The target is a HicB family protein from Lichenibacterium minor, possibly a single domain of it, with the sequence: MKPYIGIVHHDAGSAYGVTFPDASGCFSASDTIDDVFVTAEEALGLWLETAAAEMSAIPQPRDLSVLRCDAHWVESFADAAFVIAVPSPARAFHVAA

The starting binder is an antibody Fv with the sequences: VH: QVQLVQSGAEVKKPGSSVKVSCKASGGRLSNYQISWVRQAPGQGLEWMGWIFLRFRARNYAQKFQGRVIITADESSNTAYMELNSLKSEDTAVYYCAKNMLFHVGSRIYIGAGPADIWGQGTMVTVSS VL: DIVLTQTPLSLPVSLGDQASISCRSSQSVPEIGGLRPMHWYLQKPGQSPKLLIYKTSNRASGVPDRFSGSGSGTDFTLKISRVEAEDLGVYFCSQVNIGLPETFGAGTKLELK

Computed backbone of the complex, before any changes:
Amino acid sequence: MKPYIGIVHHDAGSAYGVTFPDASGCFSASDTIDDVFVTAEEALGLWLETAAAEMSAIPQPRDLSVLRCDAHWVESFADAAFVIAVPSPARAFHVAA
Amino acid sequence: QVQLVQSGAEVKKPGSSVKVSCKASGGRLSNYQISWVRQAPGQGLEWMGWIFLRFRARNYAQKFQGRVIITADESSNTAYMELNSLKSEDTAVYYCAKNMLFHVGSRIYIGAGPADIWGQGTMVTVSS
Amino acid sequence: DIVLTQTPLSLPVSLGDQASISCRSSQSVPEIGGLRPMHWYLQKPGQSPKLLIYKTSNRASGVPDRFSGSGSGTDFTLKISRVEAEDLGVYFCSQVNIGLPETFGAGTKLELK
Repeated sequence: MKPYIGIVHHDAGSAYGVTFPDASGCFSASDTIDDVFVTAEEALGLWLETAAAEMSAIPQPRDLSVLRCDAHWVESFADAAFVIAVPSPARAFHVAA
Repeated sequence: QVQLVQSGAEVKKPGSSVKVSCKASGGRLSNYQISWVRQAPGQGLEWMGWIFLRFRARNYAQKFQGRVIITADESSNTAYMELNSLKSEDTAVYYCAKNMLFHVGSRIYIGAGPADIWGQGTMVTVSS
Repeated sequence: DIVLTQTPLSLPVSLGDQASISCRSSQSVPEIGGLRPMHWYLQKPGQSPKLLIYKTSNRASGVPDRFSGSGSGTDFTLKISRVEAEDLGVYFCSQVNIGLPETFGAGTKLELK
């Protein structure tokens, strides 16, 4: 399963923020660079679990080369501190009560 | 307490553009997901898009893709919505609104939330 | 795309009546991680919409306890136990889905008989 690309931004004096071009509305914030990946993975896991319950089809992750050419994301990539690839969890489904 | 104050009413001709401002007070705009919603006279509510400046993220409704530009300026604490190629059916009240953010623990995992704070609305009239 | 169907579109009442407004979603609205995305707004004449109920049953700040929300799956209900003059206006249900735009019902006008 292909990972989702996360774009990481870090303004001086603020947290590391992650957004996912292919998981719209999925965000995470971390105070330290060491926590960026873990926090982003947890956010993506929650997003995928919710999307599986609410959407008939989960958006597939696109390759970085494709995303860099997407006009919607060009400015976000230009301002990025770095980019991460976040694996999809194997359990992207909701839990019955 | 967060407040959103919008720019004044505008009268425009078809084919022109309008840019509506939404100034936040009582909080930093960059920490909020700001949505734009319009309401034609006697009609319901229509979502146009949102911006979340901290994450350099935007999302536009397909209907408005290519005509709407949503921006924000952190230094003035103000969001903007620009609608181009205006038509008479674009006559509406335009609202900005702050969405609720849903969290898990001390980390921020932002899910879809409704708008809990609304601007006063900006009437845009498009007439020939 | 999700379609929200509100009934009735107009609800004439007398002050003191109970009122009940229905919203039906074209797709089931699941409860995931405590997320229940059906929301309700009240728009009084000449005013902005105000959030009334979020996540099906939670009252927004300052909303009196005569308002209650309930529902699951495709069927959701807003109830007013005793209508007051300040409750008159148009009620919208709304669903906010991850990855999709917020959608709104067509509205229910609560008005005096």

The site has a strand surface around target F27 and a helical surface that includes target L46, W47, T50 and E54. Initially, CDR-H2 lies against the strands and the light-chain loops against the helix, which CDR-H3 also reaches. Residues are numbered sequentially along each chain, not by an antibody scheme. All structures and binding outcomes described here are computed, not measured. Each step is compared with the parent, the best design up to that point.

The first step combines heavy-chain R54T + light-chain L35V. R54, in CDR-H2, grazes target H9, A15 and A29, while L35, in CDR-L1, brushes target T50. Predicted affinity stays about the same, and the parent is retained. T54 only skims target G17 and V35 has no steady contact, although heavy-chain I110 now meets target W47. Both original side chains appear peripheral.

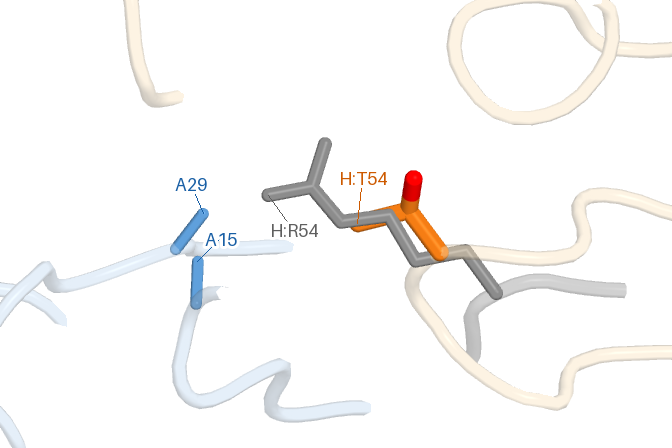
Heavy-chain R54T near target A15 and A29, with the old side chain gray, the new one orange and target residues blue. In every panel, a dashed line is a polar contact in that particular model; the text counts only contacts that most of the models share.

Light-chain I98V shortens a CDR-L3 residue that rests on target W47 and T50 and hydrogen-bonds to target E54 through its backbone. With it in place, the modelled target is engaged about as well as by the parent, which stands. Valine preserves these contacts, and heavy-chain I110 again reaches target W47. The extra carbon of isoleucine seems unnecessary.

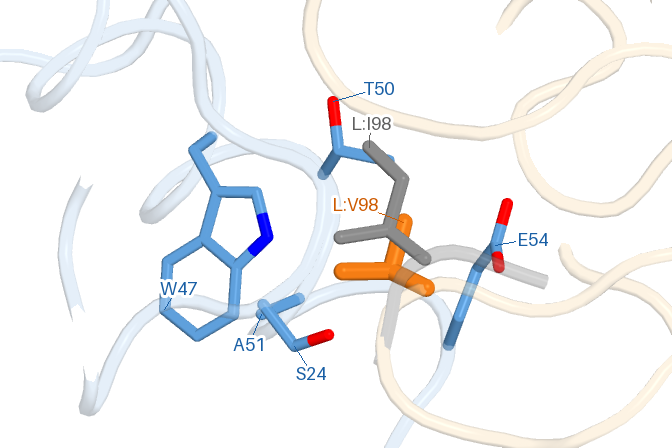
Light-chain I98V with target W47, T50, A51 and E54.

Light-chain P30M + I32T alters CDR-L1, where P30 lies against target A53 and E54 and I32 against target T50. The pair is predicted to be neutral for binding and is not adopted. Neither new residue holds a steady contact, and heavy-chain F55 loses target V18. This tolerance suggests that the CDR-L1 contacts contribute little.

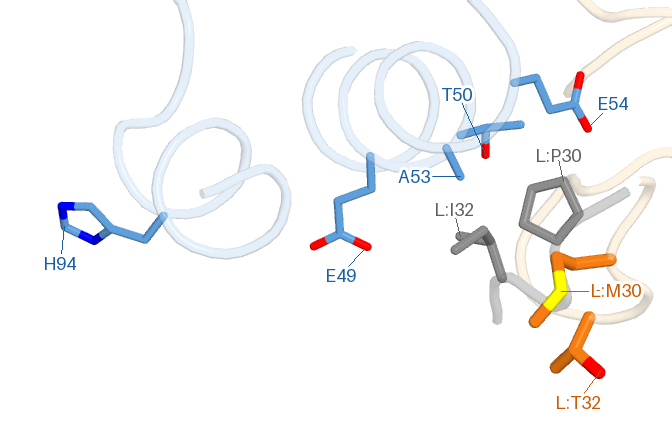
Light-chain P30M + I32T with target T50, A53 and E54.

Light-chain P30I replaces the same proline, beside target A53 and E54, with a branched hydrocarbon. Compared with the parent, the variant shows essentially no change in computed affinity, so proline stays. Isoleucine touches only target A53, again implying that packing against target E54 from here is dispensable.

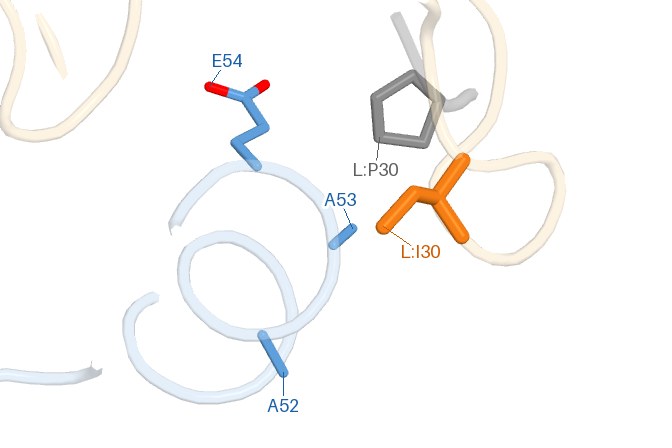
Light-chain P30I with target A52, A53 and E54.

Next comes heavy-chain R56K + light-chain L100V. R56, in CDR-H2, contacts target H9 and S76 and forms a salt bridge with target D11; L100, in CDR-L3, has no steady partner. The pair is expected to weaken binding and is discarded. No reliable binding arrangement emerges, so new contacts cannot be assigned. Lysine may lack the reach and hydrogen-bonding geometry of arginine, but L100V could equally have disturbed its own loop.

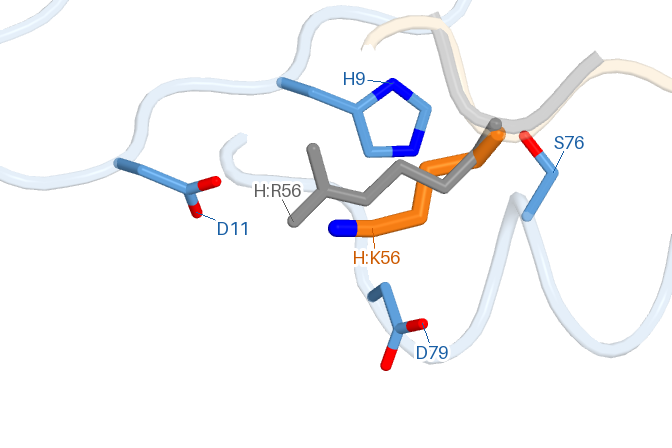
Heavy-chain R56K with target H9, D11, S76 and D79.

Light-chain G99T adds a side chain in CDR-L3, where glycine only grazes target S24 and W47. Predicted affinity goes up, and this variant becomes the parent. Threonine packs against target W47, A51 and S56 and hydrogen-bonds to target E54 and S56. Light-chain N97 also gains a hydrogen bond to target E54, and heavy-chain I110 contacts target W47. With both a methyl and a hydroxyl group, threonine probably suits this boundary between nonpolar and polar surface.

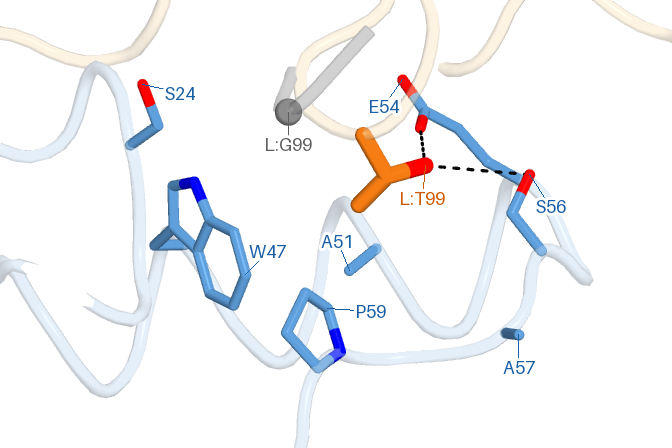
Light-chain G99T with target W47, A51, E54 and S56.

Heavy-chain F55Y + I110V changes two loops. F55, in CDR-H2, lies on target G17 and F27, while I110, in CDR-H3, sits among target C26, A43, L46 and W47. The modelled target is engaged far worse than by the parent, and the pair is rejected. The binder shifts: Y55 contacts target A15 and G17, and V110 moves to target F27. New CDR-H3 hydrogen bonds to target D31 and D35 appear, but heavy-chain W50 and V104 lose packing. Disrupted hydrophobic fit is a plausible cause, though this step cannot separate the mutations.

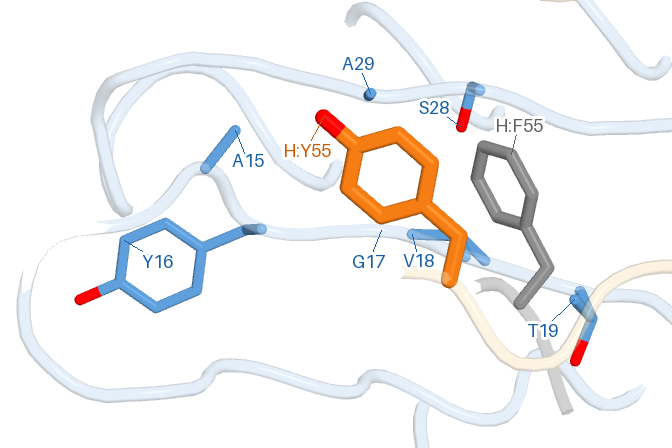
Heavy-chain F55Y with target A15, G17 and V18.

Heavy-chain R107E + Y109L concerns two CDR-H3 residues that pair with a target strand. R107 packs against and shares a backbone hydrogen bond with target A29, and forms a salt bridge with target D31; Y109 packs against and pairs with target F27. The combination is predicted to be a large setback and is dropped. Both backbone bonds survive and L109 still touches target F27, but E107 turns to target T39 without the salt bridge. Heavy-chain W50 and I110 and light-chain I32 also lose contacts. Repulsion from target D31 and E42, removal of the aromatic ring, or both may be responsible.

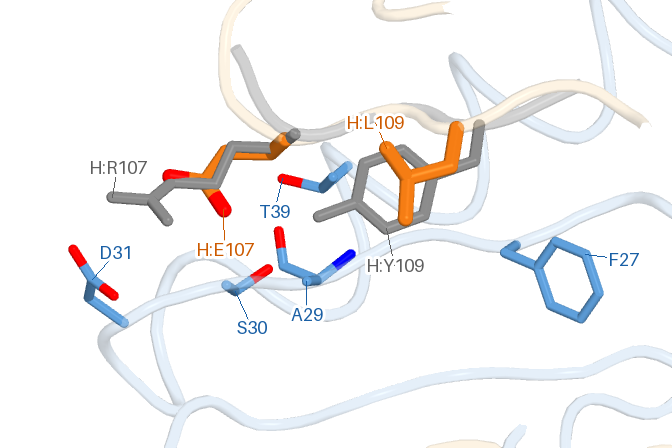
Heavy-chain R107E + Y109L with target F27, A29, D31 and T39.

Heavy-chain R107K keeps the positive charge at the position contacting target A29 and D31. Relative to the parent, computed affinity is about unchanged, and arginine is retained. Lysine merely brushes target T39, so the specific arginine contacts seem expendable. This fits a general preference for positive over negative charge here, without establishing it.

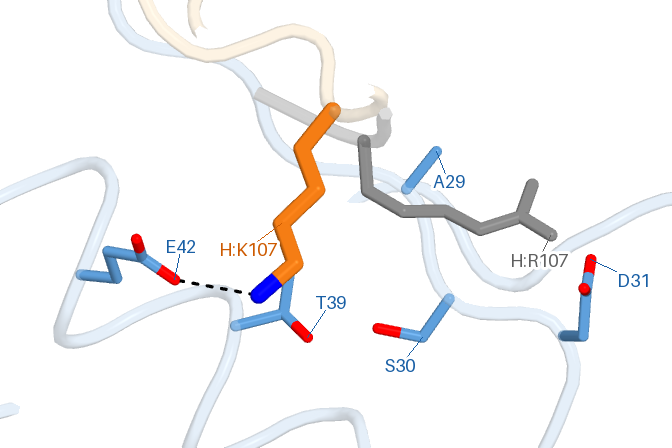
Heavy-chain R107K with target A29, D31, T39 and E42.

Light-chain P30H places an imidazole where proline meets target A53 and E54. It is expected to weaken binding greatly and is not kept. Histidine retains both contacts and adds a hydrogen bond to the backbone of target A53, while light-chain I32 leaves target T50. The contacts do not explain the result, since an earlier parent tolerated methionine or isoleucine here, and even the loss of the I32 contact.

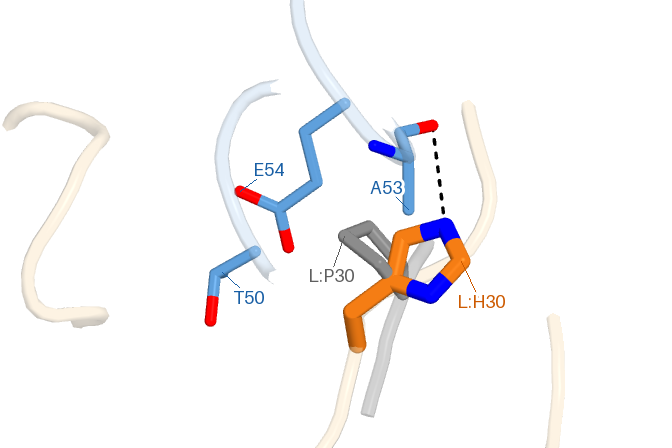
Light-chain P30H with target T50, A53 and E54.

Light-chain N97S + I98V trims adjacent CDR-L3 residues. N97 packs against and hydrogen-bonds to target E54; I98 covers target W47, T50 and A51 and makes a backbone bond to target E54. Predicted affinity rises, and both mutations enter the parent. Serine keeps the hydrogen bond without the packing, and valine keeps all the isoleucine contacts. Packing on target A29 passes from heavy-chain R107 to Y109. Smaller residues may seat the loop more comfortably. The earlier neutrality of I98V hints at a role for serine, but that test preceded G99T, and N97S is never isolated.

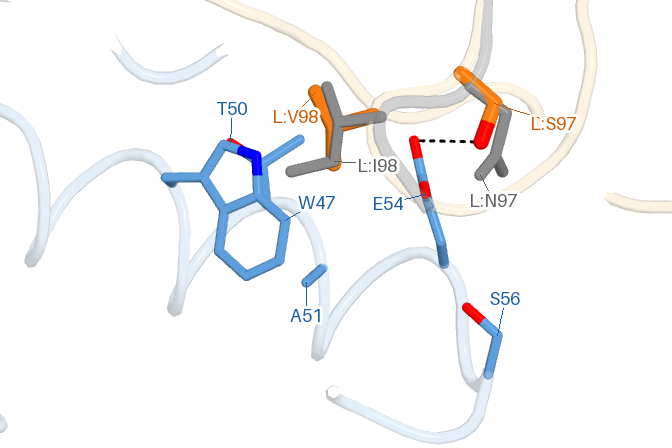
Light-chain N97S + I98V with target W47, T50, A51 and E54.

Heavy-chain G111A adds a methyl group to a CDR-H3 residue whose backbone pairs with that of target G25. The modelled target is engaged better than by the parent, and the mutation is carried forward. Alanine preserves the hydrogen bond and packs against target G25, although heavy-chain V104 and Y109 lose contact with target L46 and A29, respectively. The methyl probably fills space beside the target glycine and may also stiffen the loop.

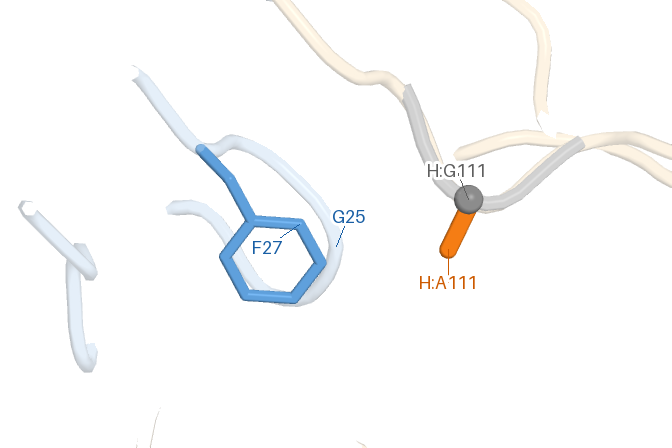
Heavy-chain G111A with target G25 and F27.

Heavy-chain I110V, now alone, shortens the side chain resting on target C26 and W47. It is predicted to be strongly detrimental, and isoleucine stays. Valine only grazes target G25 and L46, while heavy-chain V104 regains target L46. The full length of isoleucine appears necessary to bridge strand and helix. This could account for the earlier F55Y + I110V result, leaving the effect of F55Y unknown.

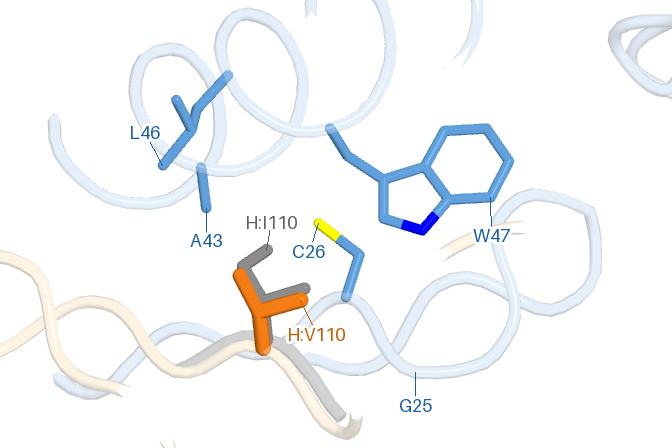
Heavy-chain I110V with target G25, C26, L46 and W47.

Heavy-chain N59H enlarges a CDR-H2 residue that in this parent only skims target S24. Computed affinity shows no appreciable change, and the parent stands. Histidine packs against and hydrogen-bonds to target S24, but heavy-chain R58 loses its salt bridge with target E75. The two effects may cancel.

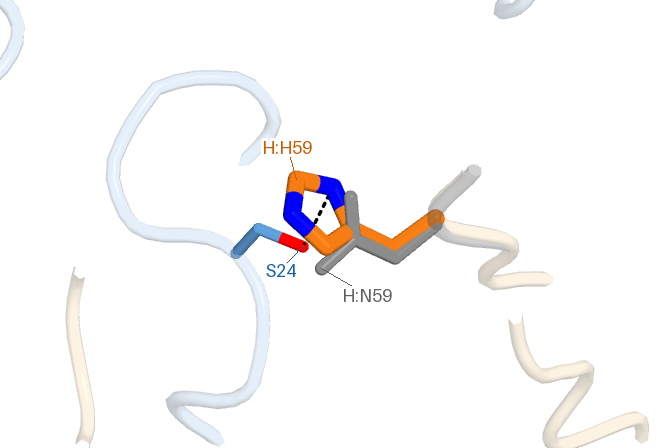
Heavy-chain N59H with target S24.

Heavy-chain F102A removes a CDR-H3 ring that lightly touches target L46. Binding is expected to remain much the same, and the mutation is not adopted. Alanine makes no steady contact, suggesting that the ring adds little to the interface.

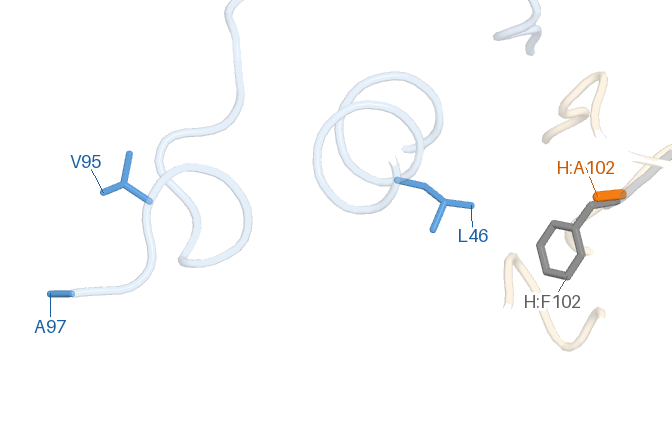
Heavy-chain F102A with target L46, V95 and A97.

The best design overall carries light-chain N97S + I98V + G99T and heavy-chain G111A. It has a confidently modelled interface and is predicted to bind far better than the starting Fv. Its sequences are: VH: QVQLVQSGAEVKKPGSSVKVSCKASGGRLSNYQISWVRQAPGQGLEWMGWIFLRFRARNYAQKFQGRVIITADESSNTAYMELNSLKSEDTAVYYCAKNMLFHVGSRIYIAAGPADIWGQGTMVTVSS VL: DIVLTQTPLSLPVSLGDQASISCRSSQSVPEIGGLRPMHWYLQKPGQSPKLLIYKTSNRASGVPDRFSGSGSGTDFTLKISRVEAEDLGVYFCSQVSVTLPETFGAGTKLELK

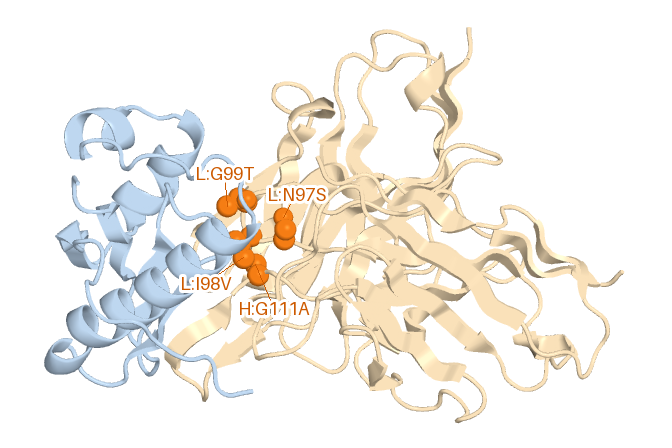
The final complex, with the target pale blue, the binder pale orange and side chains that differ from the start as orange spheres.

The predictions favor a binder whose CDR-H3 pairs with the backbone of target G25, F27 and A29, with isoleucine at heavy-chain 110 reaching target C26 and W47 and alanine at 111 against target G25. On the helix, they favor a compact CDR-L3: serine at light-chain 97 together with valine at 98, and threonine at 99, covering target W47 and A51 while hydrogen-bonding to target E54 and S56. The modelled interface also keeps heavy-chain W50, F52, F55 and Y109 around target F27, and heavy-chain R56, R58 and R107 opposite acidic target residues, although their individual importance is not established and lysine is tolerated at 107.

The predictions disfavor valine at heavy-chain 110 and histidine at light-chain 30, as well as the pairs heavy-chain R107E + Y109L and heavy-chain R56K + light-chain L100V. Heavy-chain 54, 59 and 102 and light-chain 32 and 35 accept the substitutions tried, without predicted benefit.